The target was very short patch repair endonuclease, with the sequence: MKKKKPLTRSQNMARIKSKNTKPEIYIRKLLYKMGYRYRVNYSRLPGTPDIFILKYNTAIFVNGCFWHRHENCKIATFPKTHAEYWEKKFRRNVERDIKVREKLFEMDISVITIWECEINKMQRNEEYKEKYLKILKDRIERVFNYEEEDISVQMEIAEESMQ

The starting minibinder had the sequence: NALEQAKSYYSRRMAKMSAKDMFEYIDQYMIDLNRRFGNSKEIRKKFIEQRKLAFEARNDKEKLKELFEEYLKLAYENSPGAREYFKLLK

Predicted starting complex, target first:
Amino acid sequence: MKKKKPLTRSQNMARIKSKNTKPEIYIRKLLYKMGYRYRVNYSRLPGTPDIFILKYNTAIFVNGCFWHRHENCKIATFPKTHAEYWEKKFRRNVERDIKVREKLFEMDISVITIWECEINKMQRNEEYKEKYLKILKDRIERVFNYEEEDISVQMEIAEESMQ
Amino acid sequence: NALEQAKSYYSRRMAKMSAKDMFEYIDQYMIDLNRRFGNSKEIRKKFIEQRKLAFEARNDKEKLKELFEEYLKLAYENSPGAREYFKLLK
Repeated sequence: MKKKKPLTRSQNMARIKSKNTKPEIYIRKLLYKMGYRYRVNYSRLPGTPDIFILKYNTAIFVNGCFWHRHENCKIATFPKTHAEYWEKKFRRNVERDIKVREKLFEMDISVITIWECEINKMQRNEEYKEKYLKILKDRIERVFNYEEEDISVQMEIAEESMQ
Repeated sequence: NALEQAKSYYSRRMAKMSAKDMFEYIDQYMIDLNRRFGNSKEIRKKFIEQRKLAFEARNDKEKLKELFEEYLKLAYENSPGAREYFKLLK
């Protein structure tokens, strides 16, 4: 009988232990500088949002691209060994993301996701960062701006290729 | 199939929303779906067009639903990740 060798608990926990990661701290500092005040790791809400801005009833999740399966992202590699195990794990994580988002929406809480690779790009590209933060501000404050210049910025954000 | 599953899922969520709430729901979902799956050239080009059209139709629930379903169809056709994601919507 062939024994399966599942990934160790420590391999799984290494990704879970990354609370207050550099990307999370980076975003929190930017939001604070922009004038926002918020709670961190807010366990009173479904999914324990990394950031909750009470004034705008907005939950922000800073997603690791590997764990949350960011498509076409170099960070979101798929392990070659134990493929069936990882497929089930990733599926359950995405299912949890879906349920959390819908629960928060039913509670009238806006949800914004910020990907790890987007944060990495903000740190190395000041123009991208400025454009990203303008769009983020508009999402938090529910400002719908469709001027042609803003449309171009939104296309650049959407065209982000992390590799 | 997974596309019809996604259409049904979102239609149920929007069923009792005002046009204003429906527009905001759709707009937020299109933004996040595009950032999760939007590395496809077709999805990125359509995203901006659909957001503008949805804003113009923000008081028309039937048009808003139609526009969002067009976006879902495009994601389904161009993103393996979207196809798998849609299977999880119930």

All structures and binding effects described here, however plausible, were computed and not measured.

## Trial 1: position 44

The sequence containing R to Q at position 44 was predicted to bind the target more tightly. In binder helix 3, R44 had rested against target A158, whereas Q44 lay against target M155. This small change in packing did not clearly explain the gain. The variant became the incumbent, the design on which subsequent replacements were made.

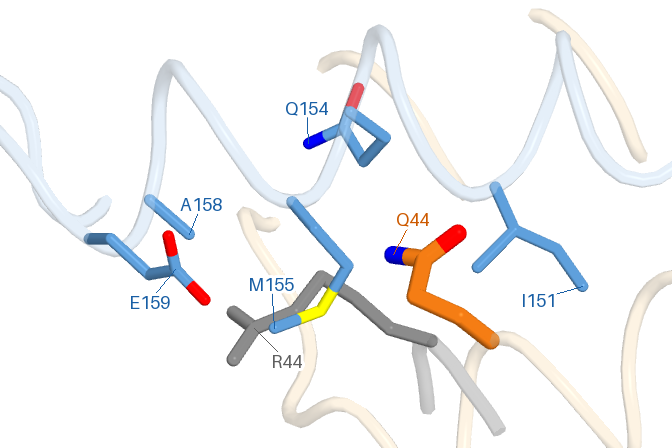
R to Q at position 44, with the old side chain gray, the new one orange, and target residues including M155 and A158 blue. Here and below, any dashes link polar atoms that lie close in one sampled model; the discussion ignores those that don't recur across predictions.

## Trial 2: positions 13, 37 and 38

Taken together, R to E at position 13, F to Y at 37 and G to K at 38 were predicted to be far worse. No reliable pose emerged, so the new contacts were unknown. Reversing the charge of binder R13 presumably broke its salt bridge with target E102, and replacing glycine may have strained a loop that hydrogen-bonded to target N72. The incumbent was retained.

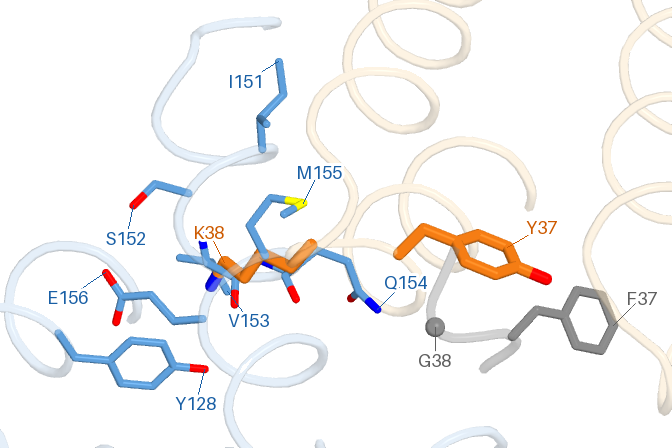
G to K at position 38 and F to Y at 37, superimposed on the earlier pose near target Y128, Q154 and M155.

## Trial 3: positions 9, 25 and 85

After Y to R at position 9, Y to K at 25 and Y to L at 85, the modelled interface was far less stable. Binder R9 and K25 formed salt bridges with target E106 and D108, but the pose shifted. Position 25 lost its hydrogen bond to target E102, and position 85 no longer reached target V94. The new charge pairs apparently did not compensate, and the variant was discarded.

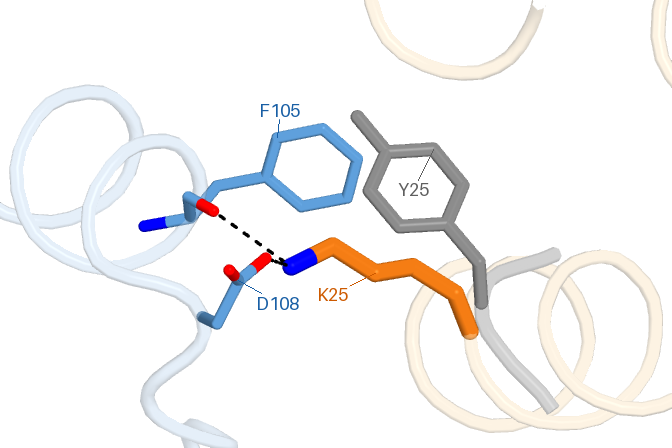
Y to K at position 25 near target F105 and D108, with the old binder superimposed on the new pose.

## Trial 4: positions 44, 52 and 85

The sequence containing Q to R at position 44, K to Y at 52 and Y to S at 85 was predicted to bind much more loosely. Binder R44 returned to target A158, undoing the first trial, and Y52 met target I151. The small S85 lost target V94, while binder L88 and L89 lost target R91 and I98, suggesting that thinner packing contributed. The incumbent stood.

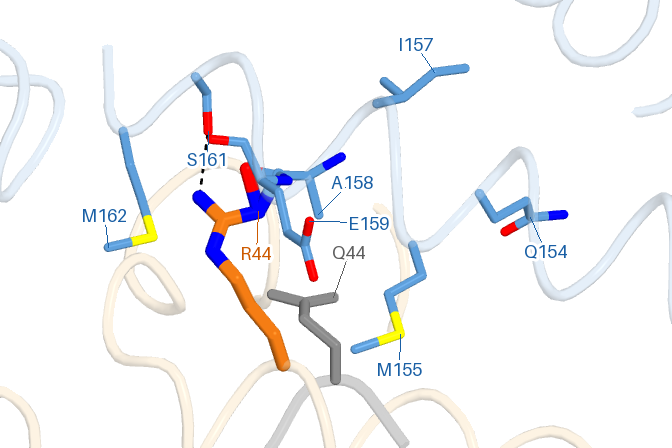
Q to R at position 44, with target A158, E159 and M162.

## Trial 5: positions 21, 24 and 48

In a word, the prediction for D to R at position 21, E to R at 24 and I to E at 48 was better. The two acidic residues of binder helix 2 had only grazed target F105. Both arginines formed salt bridges with target D108, and R21 also lay against F105 and hydrogen-bonded to its backbone. This charge complementarity plausibly outweighed the packing lost at target I151 and M155. All three replacements were carried forward.

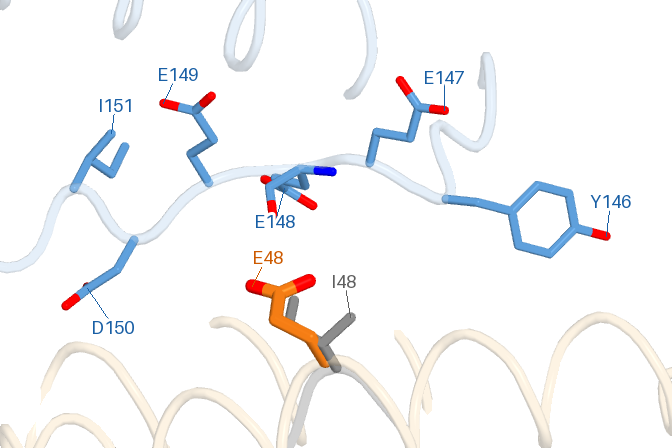
I to E at position 48, beside the target loop from Y146 to I151.

## Trial 6: positions 21, 24 and 35

The interface after R to M at position 21, R to H at 24 and R to P at 35 was computed to be far less stable. Both salt bridges to target D108 disappeared and the pose moved, although binder H24 hydrogen-bonded to target S110. Proline kept the backbone bond to target H70 but, lacking an amide hydrogen, may have distorted helix 2. None of the replacements was kept.

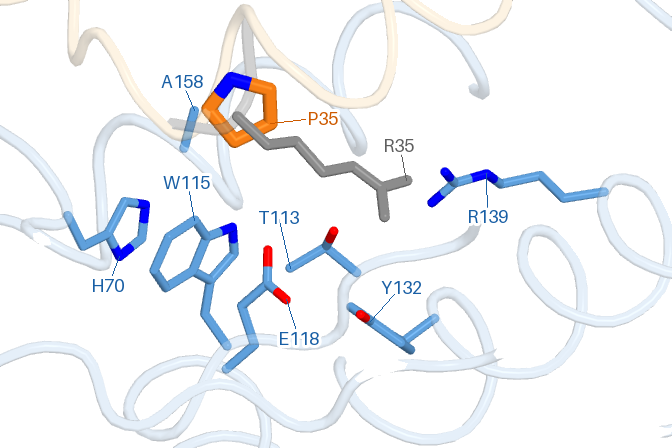
R to P at position 35, with target H70, W115, E118 and Y132.

## Trial 7: positions 29, 31 and 34

The sequence containing Y to K at position 29, I to F at 31 and N to T at 34 was predicted to bind more tightly. In helix 2, K29 formed a salt bridge with target E102 in place of the tyrosine's hydrogen bond and packing. Whereas I31 had touched only target R139, the larger F31 also reached the hydrophobic I135 and I151. Position 34 made no persistent contact in either form. Elsewhere, binder D27 paired with target R139, and binder R13 lost its salt bridges. Charge pairing and fuller packing may both have helped, and the variant became the incumbent.

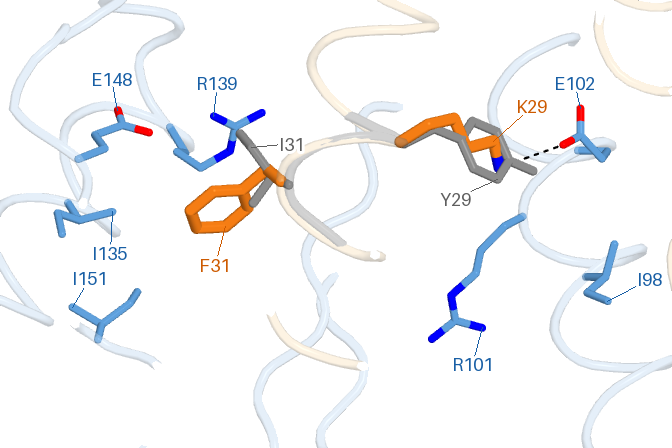
Y to K at position 29 and I to F at 31, with target E102, I135, R139 and I151.

## Trial 8: positions 25, 31 and 88

The computed verdict on Y to F at position 25, F to S at 31 and L to K at 88 was far worse. The binder adopted a different pose, and F25 lacked the hydroxyl needed to bond with target E102. Neither S31 nor K88 held a steady contact, so two separate patches of nonpolar packing were lost at once, a likely source of the decline. The incumbent remained.

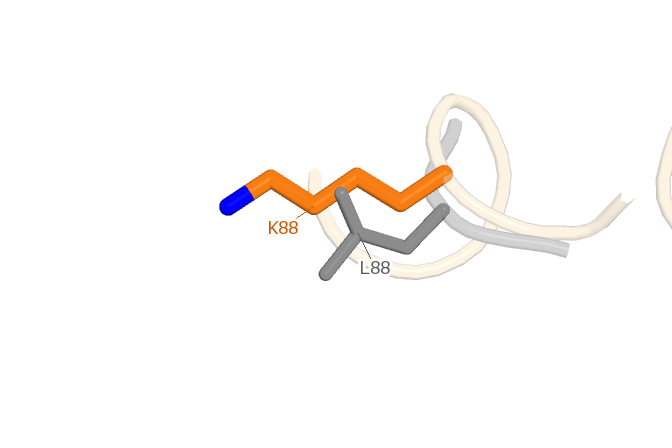
L to K at position 88, with the old binder superimposed on the new pose and no target residue near enough to draw.

## Trial 9: positions 21, 24 and 35

After R to M at position 21, R to V at 24 and R to S at 35, the predicted interface was less stable. In a shifted pose, M21 and V24 merely brushed target F105, and the salt bridge to target D108 was gone. Binder R35 had reached target T113, E118, Y132 and I151; the short serine gave these up and hydrogen-bonded to target W115. Either set of losses could have mattered, and the variant was set aside.

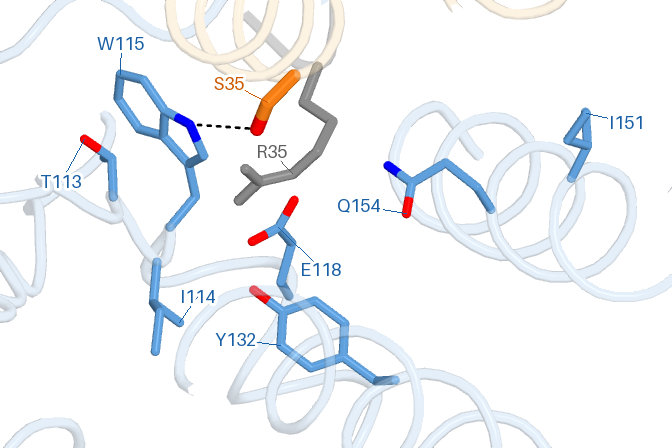
R to S at position 35, with target T113, W115, E118 and Y132.

## Trial 10: position 48

The sequence containing E to A at position 48 was predicted to bind about as tightly as the incumbent, which was retained. Binder E48 had lain against target E149, close to the like-charged D150. Alanine made no lasting contact, while binder Q44 gained a hydrogen bond to D150. Lost packing and relieved repulsion may have cancelled, or both may have been minor.

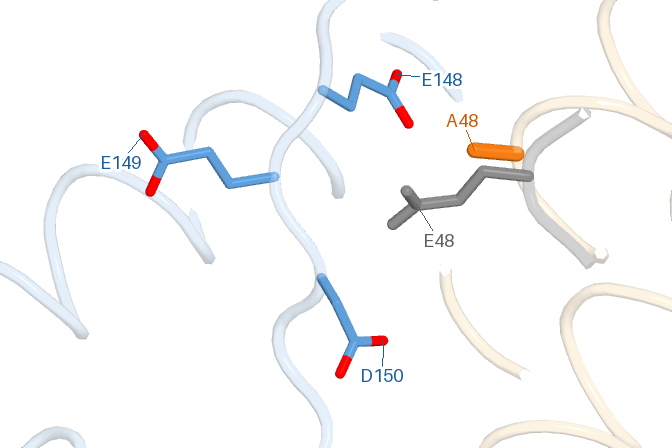
E to A at position 48, with target E148, E149 and D150.

## Trial 11: position 28

In a word, the predicted effect of Q to V at position 28 was neutral. In helix 2, Q28 had touched target V111 and hydrogen-bonded to its backbone, whereas valine scarcely reached it. That bond was apparently dispensable, or was offset by new ones to target N145 and E71 elsewhere. The incumbent was unchanged.

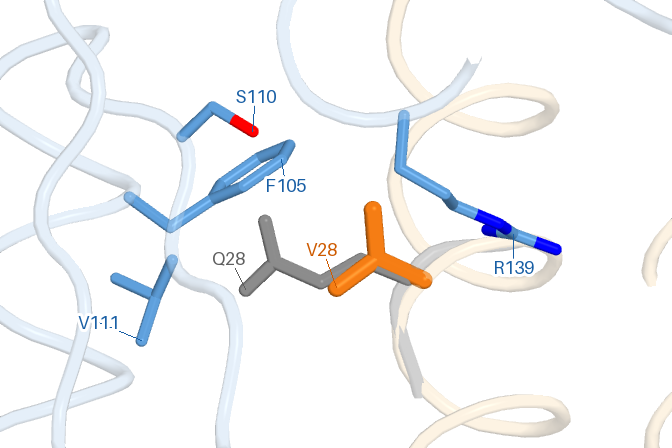
Q to V at position 28, with target F105, S110, V111 and R139.

## Trial 12: positions 13, 28 and 52

The modelled interface after R to Y at position 13, Q to W at 28 and K to M at 52 was about as stable as before. Y13 engaged target E102 and E106, W28 added target R101 and F105 to the existing V111 contact, and M52 added target F144. Several backbone hydrogen bonds at binder positions 35 to 37 were lost, perhaps offsetting the broader packing. The replacements were not adopted.

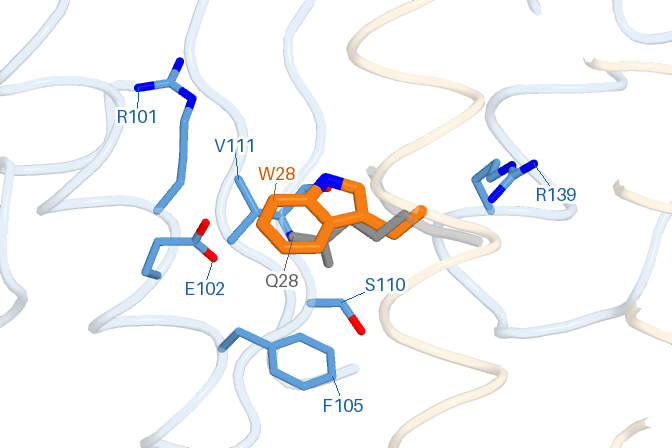
Q to W at position 28, with target R101, F105 and V111.

## Trial 13: position 48

The sequence containing E to F at position 48 was expected to bind with essentially unchanged tightness. The ring settled against target Y146 instead of E149, removing the like charge near D150. As with alanine, the result suggested a tolerant position, and the incumbent kept its glutamate.

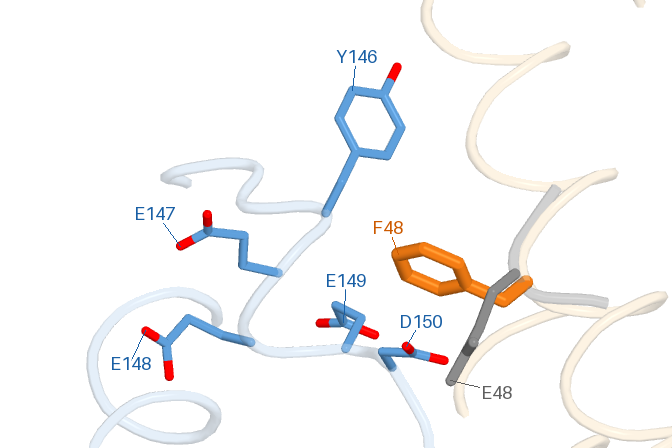
E to F at position 48, beside target residues Y146 to D150.

## Trial 14: positions 25, 36 and 88

Summed up briefly, the prediction for Y to M at position 25, R to Y at 36 and L to D at 88 was far worse. Binder R36 had hydrogen-bonded to the target backbone at H68 and R69; in the shifted pose, Y36 bonded to target N63 and D97 instead. M25 lost target E102, and D88 gave up the leucine's packing against target R91, V94 and E95. This trial alone could not apportion the cost, and the incumbent stood.

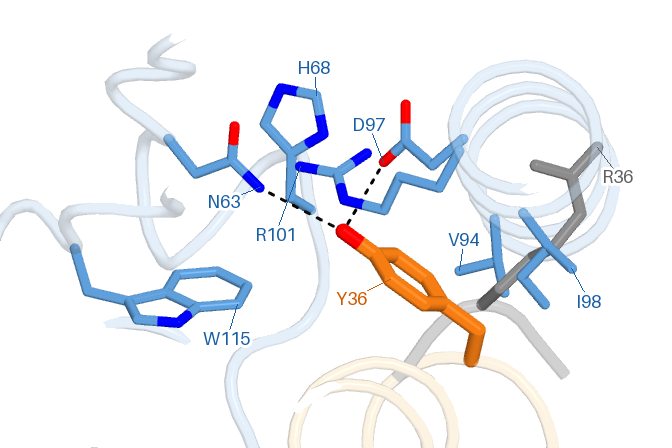
R to Y at position 36 near target N63, H68 and D97, with the old binder superimposed on the new pose.

## Trial 15: positions 25, 27 and 55

After Y to M at position 25, D to M at 27 and F to Y at 55, the computed interface was roughly as stable as before. M25 lost the hydrogen bond to target E102, M27 traded a salt bridge with target R139 for packing against F144, and Y55 moved to target N145. As the pose shifted, binder Y10 engaged target E102 and F105, possibly compensating. The incumbent was retained.

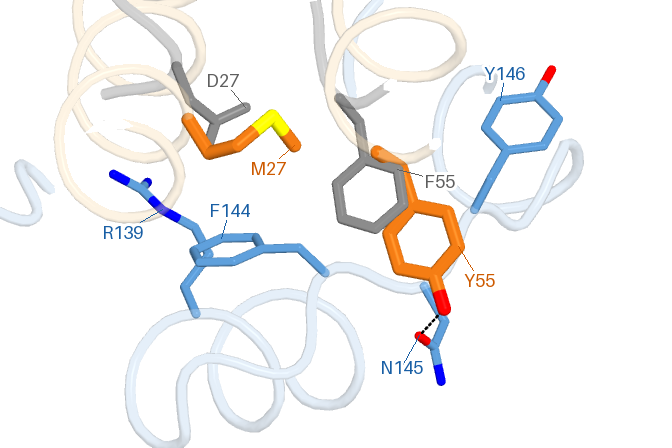
F to Y at position 55 and D to M at 27, with target R139, F144, N145 and Y146.

## Trial 16: positions 24, 48 and 55

The sequence containing R to Q at position 24, E to A at 48 and F to I at 55 was predicted to bind with similar tightness. Q24 still touched target F105, A48 made little contact, and I55 lost the aromatic packing against target F144 and Y146. Removing like charges near target R142 and D150 may have balanced the losses. The variant was not carried forward.

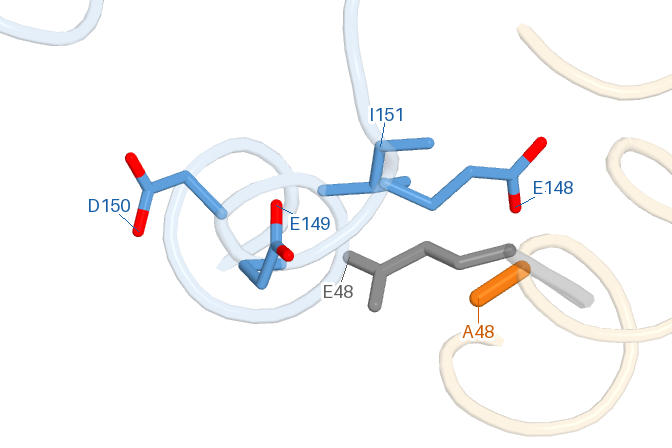
E to A at position 48, beside target residues E148 to I151.

## Trial 17: positions 23, 28 and 36

In a word, the modelled outcome of F to R at position 23, Q to N at 28 and R to E at 36 was worse. R23 left target F144 to pair with D150, and N28 bonded to target R139 instead of V111. E36 formed a salt bridge with target R101 but abandoned the H68 loop and W115, and the pose moved. The new polar contacts seemingly did not make up for the old ones, and the incumbent remained.

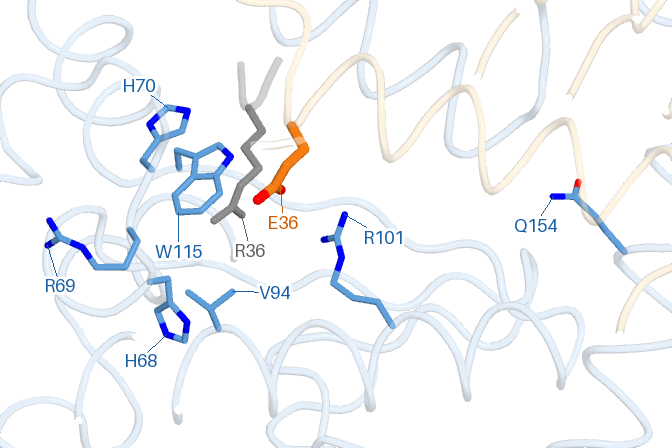
R to E at position 36, with target H68, R69, R101 and W115.

## Trial 18: position 36

The interface after R to Y at position 36 alone was predicted to be far less stable. Tyrosine still touched target W115 and hydrogen-bonded to D97, but the bonds to target H68, R69, E71 and Q154 vanished. The pose shifted, and binder M17, R21 and R24 lost their packing against target F105. Arginine therefore appeared to hold helix 2 in register, and its loss could have sufficed to explain trial 14. The incumbent was kept.

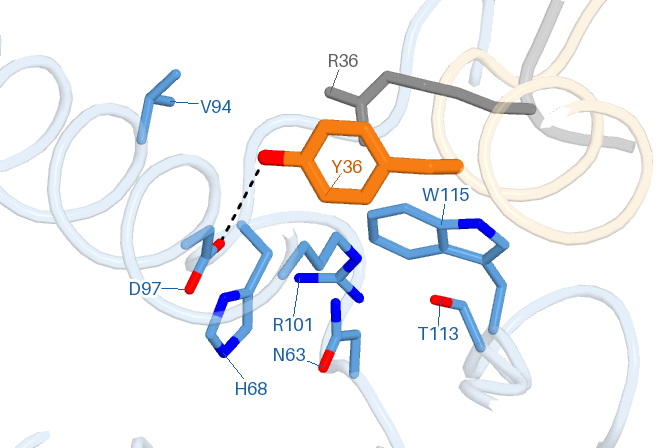
R to Y at position 36, with target H68, D97, R101 and W115.

## The resulting design and the target's preferences

The best design arose in trial 7 and was predicted to bind far better than the start. It carried R21, R24, K29, F31, T34, Q44 and E48, in the sequence: NALEQAKSYYSRRMAKMSAKRMFRYIDQKMFDLTRRFGNSKEIQKKFEEQRKLAFEARNDKEKLKELFEEYLKLAYENSPGAREYFKLLK

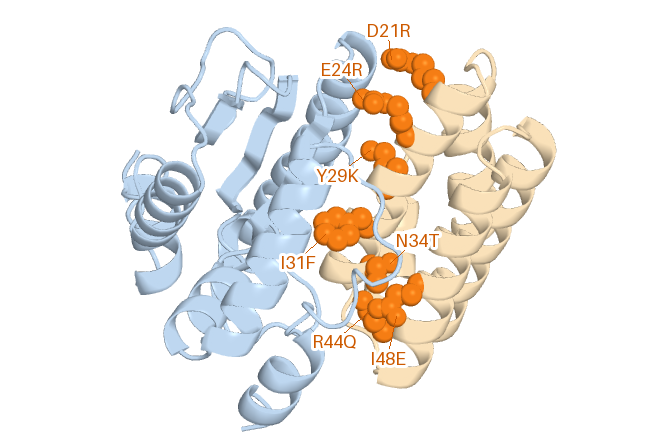
The whole final complex, with the target pale blue, the binder pale orange, and side chains that differ from the start as orange spheres.

The predictions favored an interface carried by binder helix 2. The clearest preference was for arginine at position 36, bonding to the backbone of the target's H68 loop and lying against W115. Glutamine was also preferred to arginine at position 44 when tested alone, although its contact did not persist.

The other preferences were inferred from combined replacements and were less certain. They included positive side chains at positions 21 and 29, facing target D108 and E102, and a long arginine at 35, reaching target E118 and Y132. Bulky residues were favored for packing: phenylalanine at 31 against target I135 and I151, and tyrosine at 85 and leucine at 88, in helix 5, around target V94.

Position 48 tolerated acidic, small and aromatic side chains, position 28 accepted valine or, in combination, tryptophan, and positions 24, 25, 27 and 55 varied without net cost in some combinations. The predictions argued against replacing R36, placing proline in helix 2, or putting small polar or charged residues at 31, 85 and 88. Added salt bridges were no assurance of tighter predicted binding when these anchoring contacts were surrendered.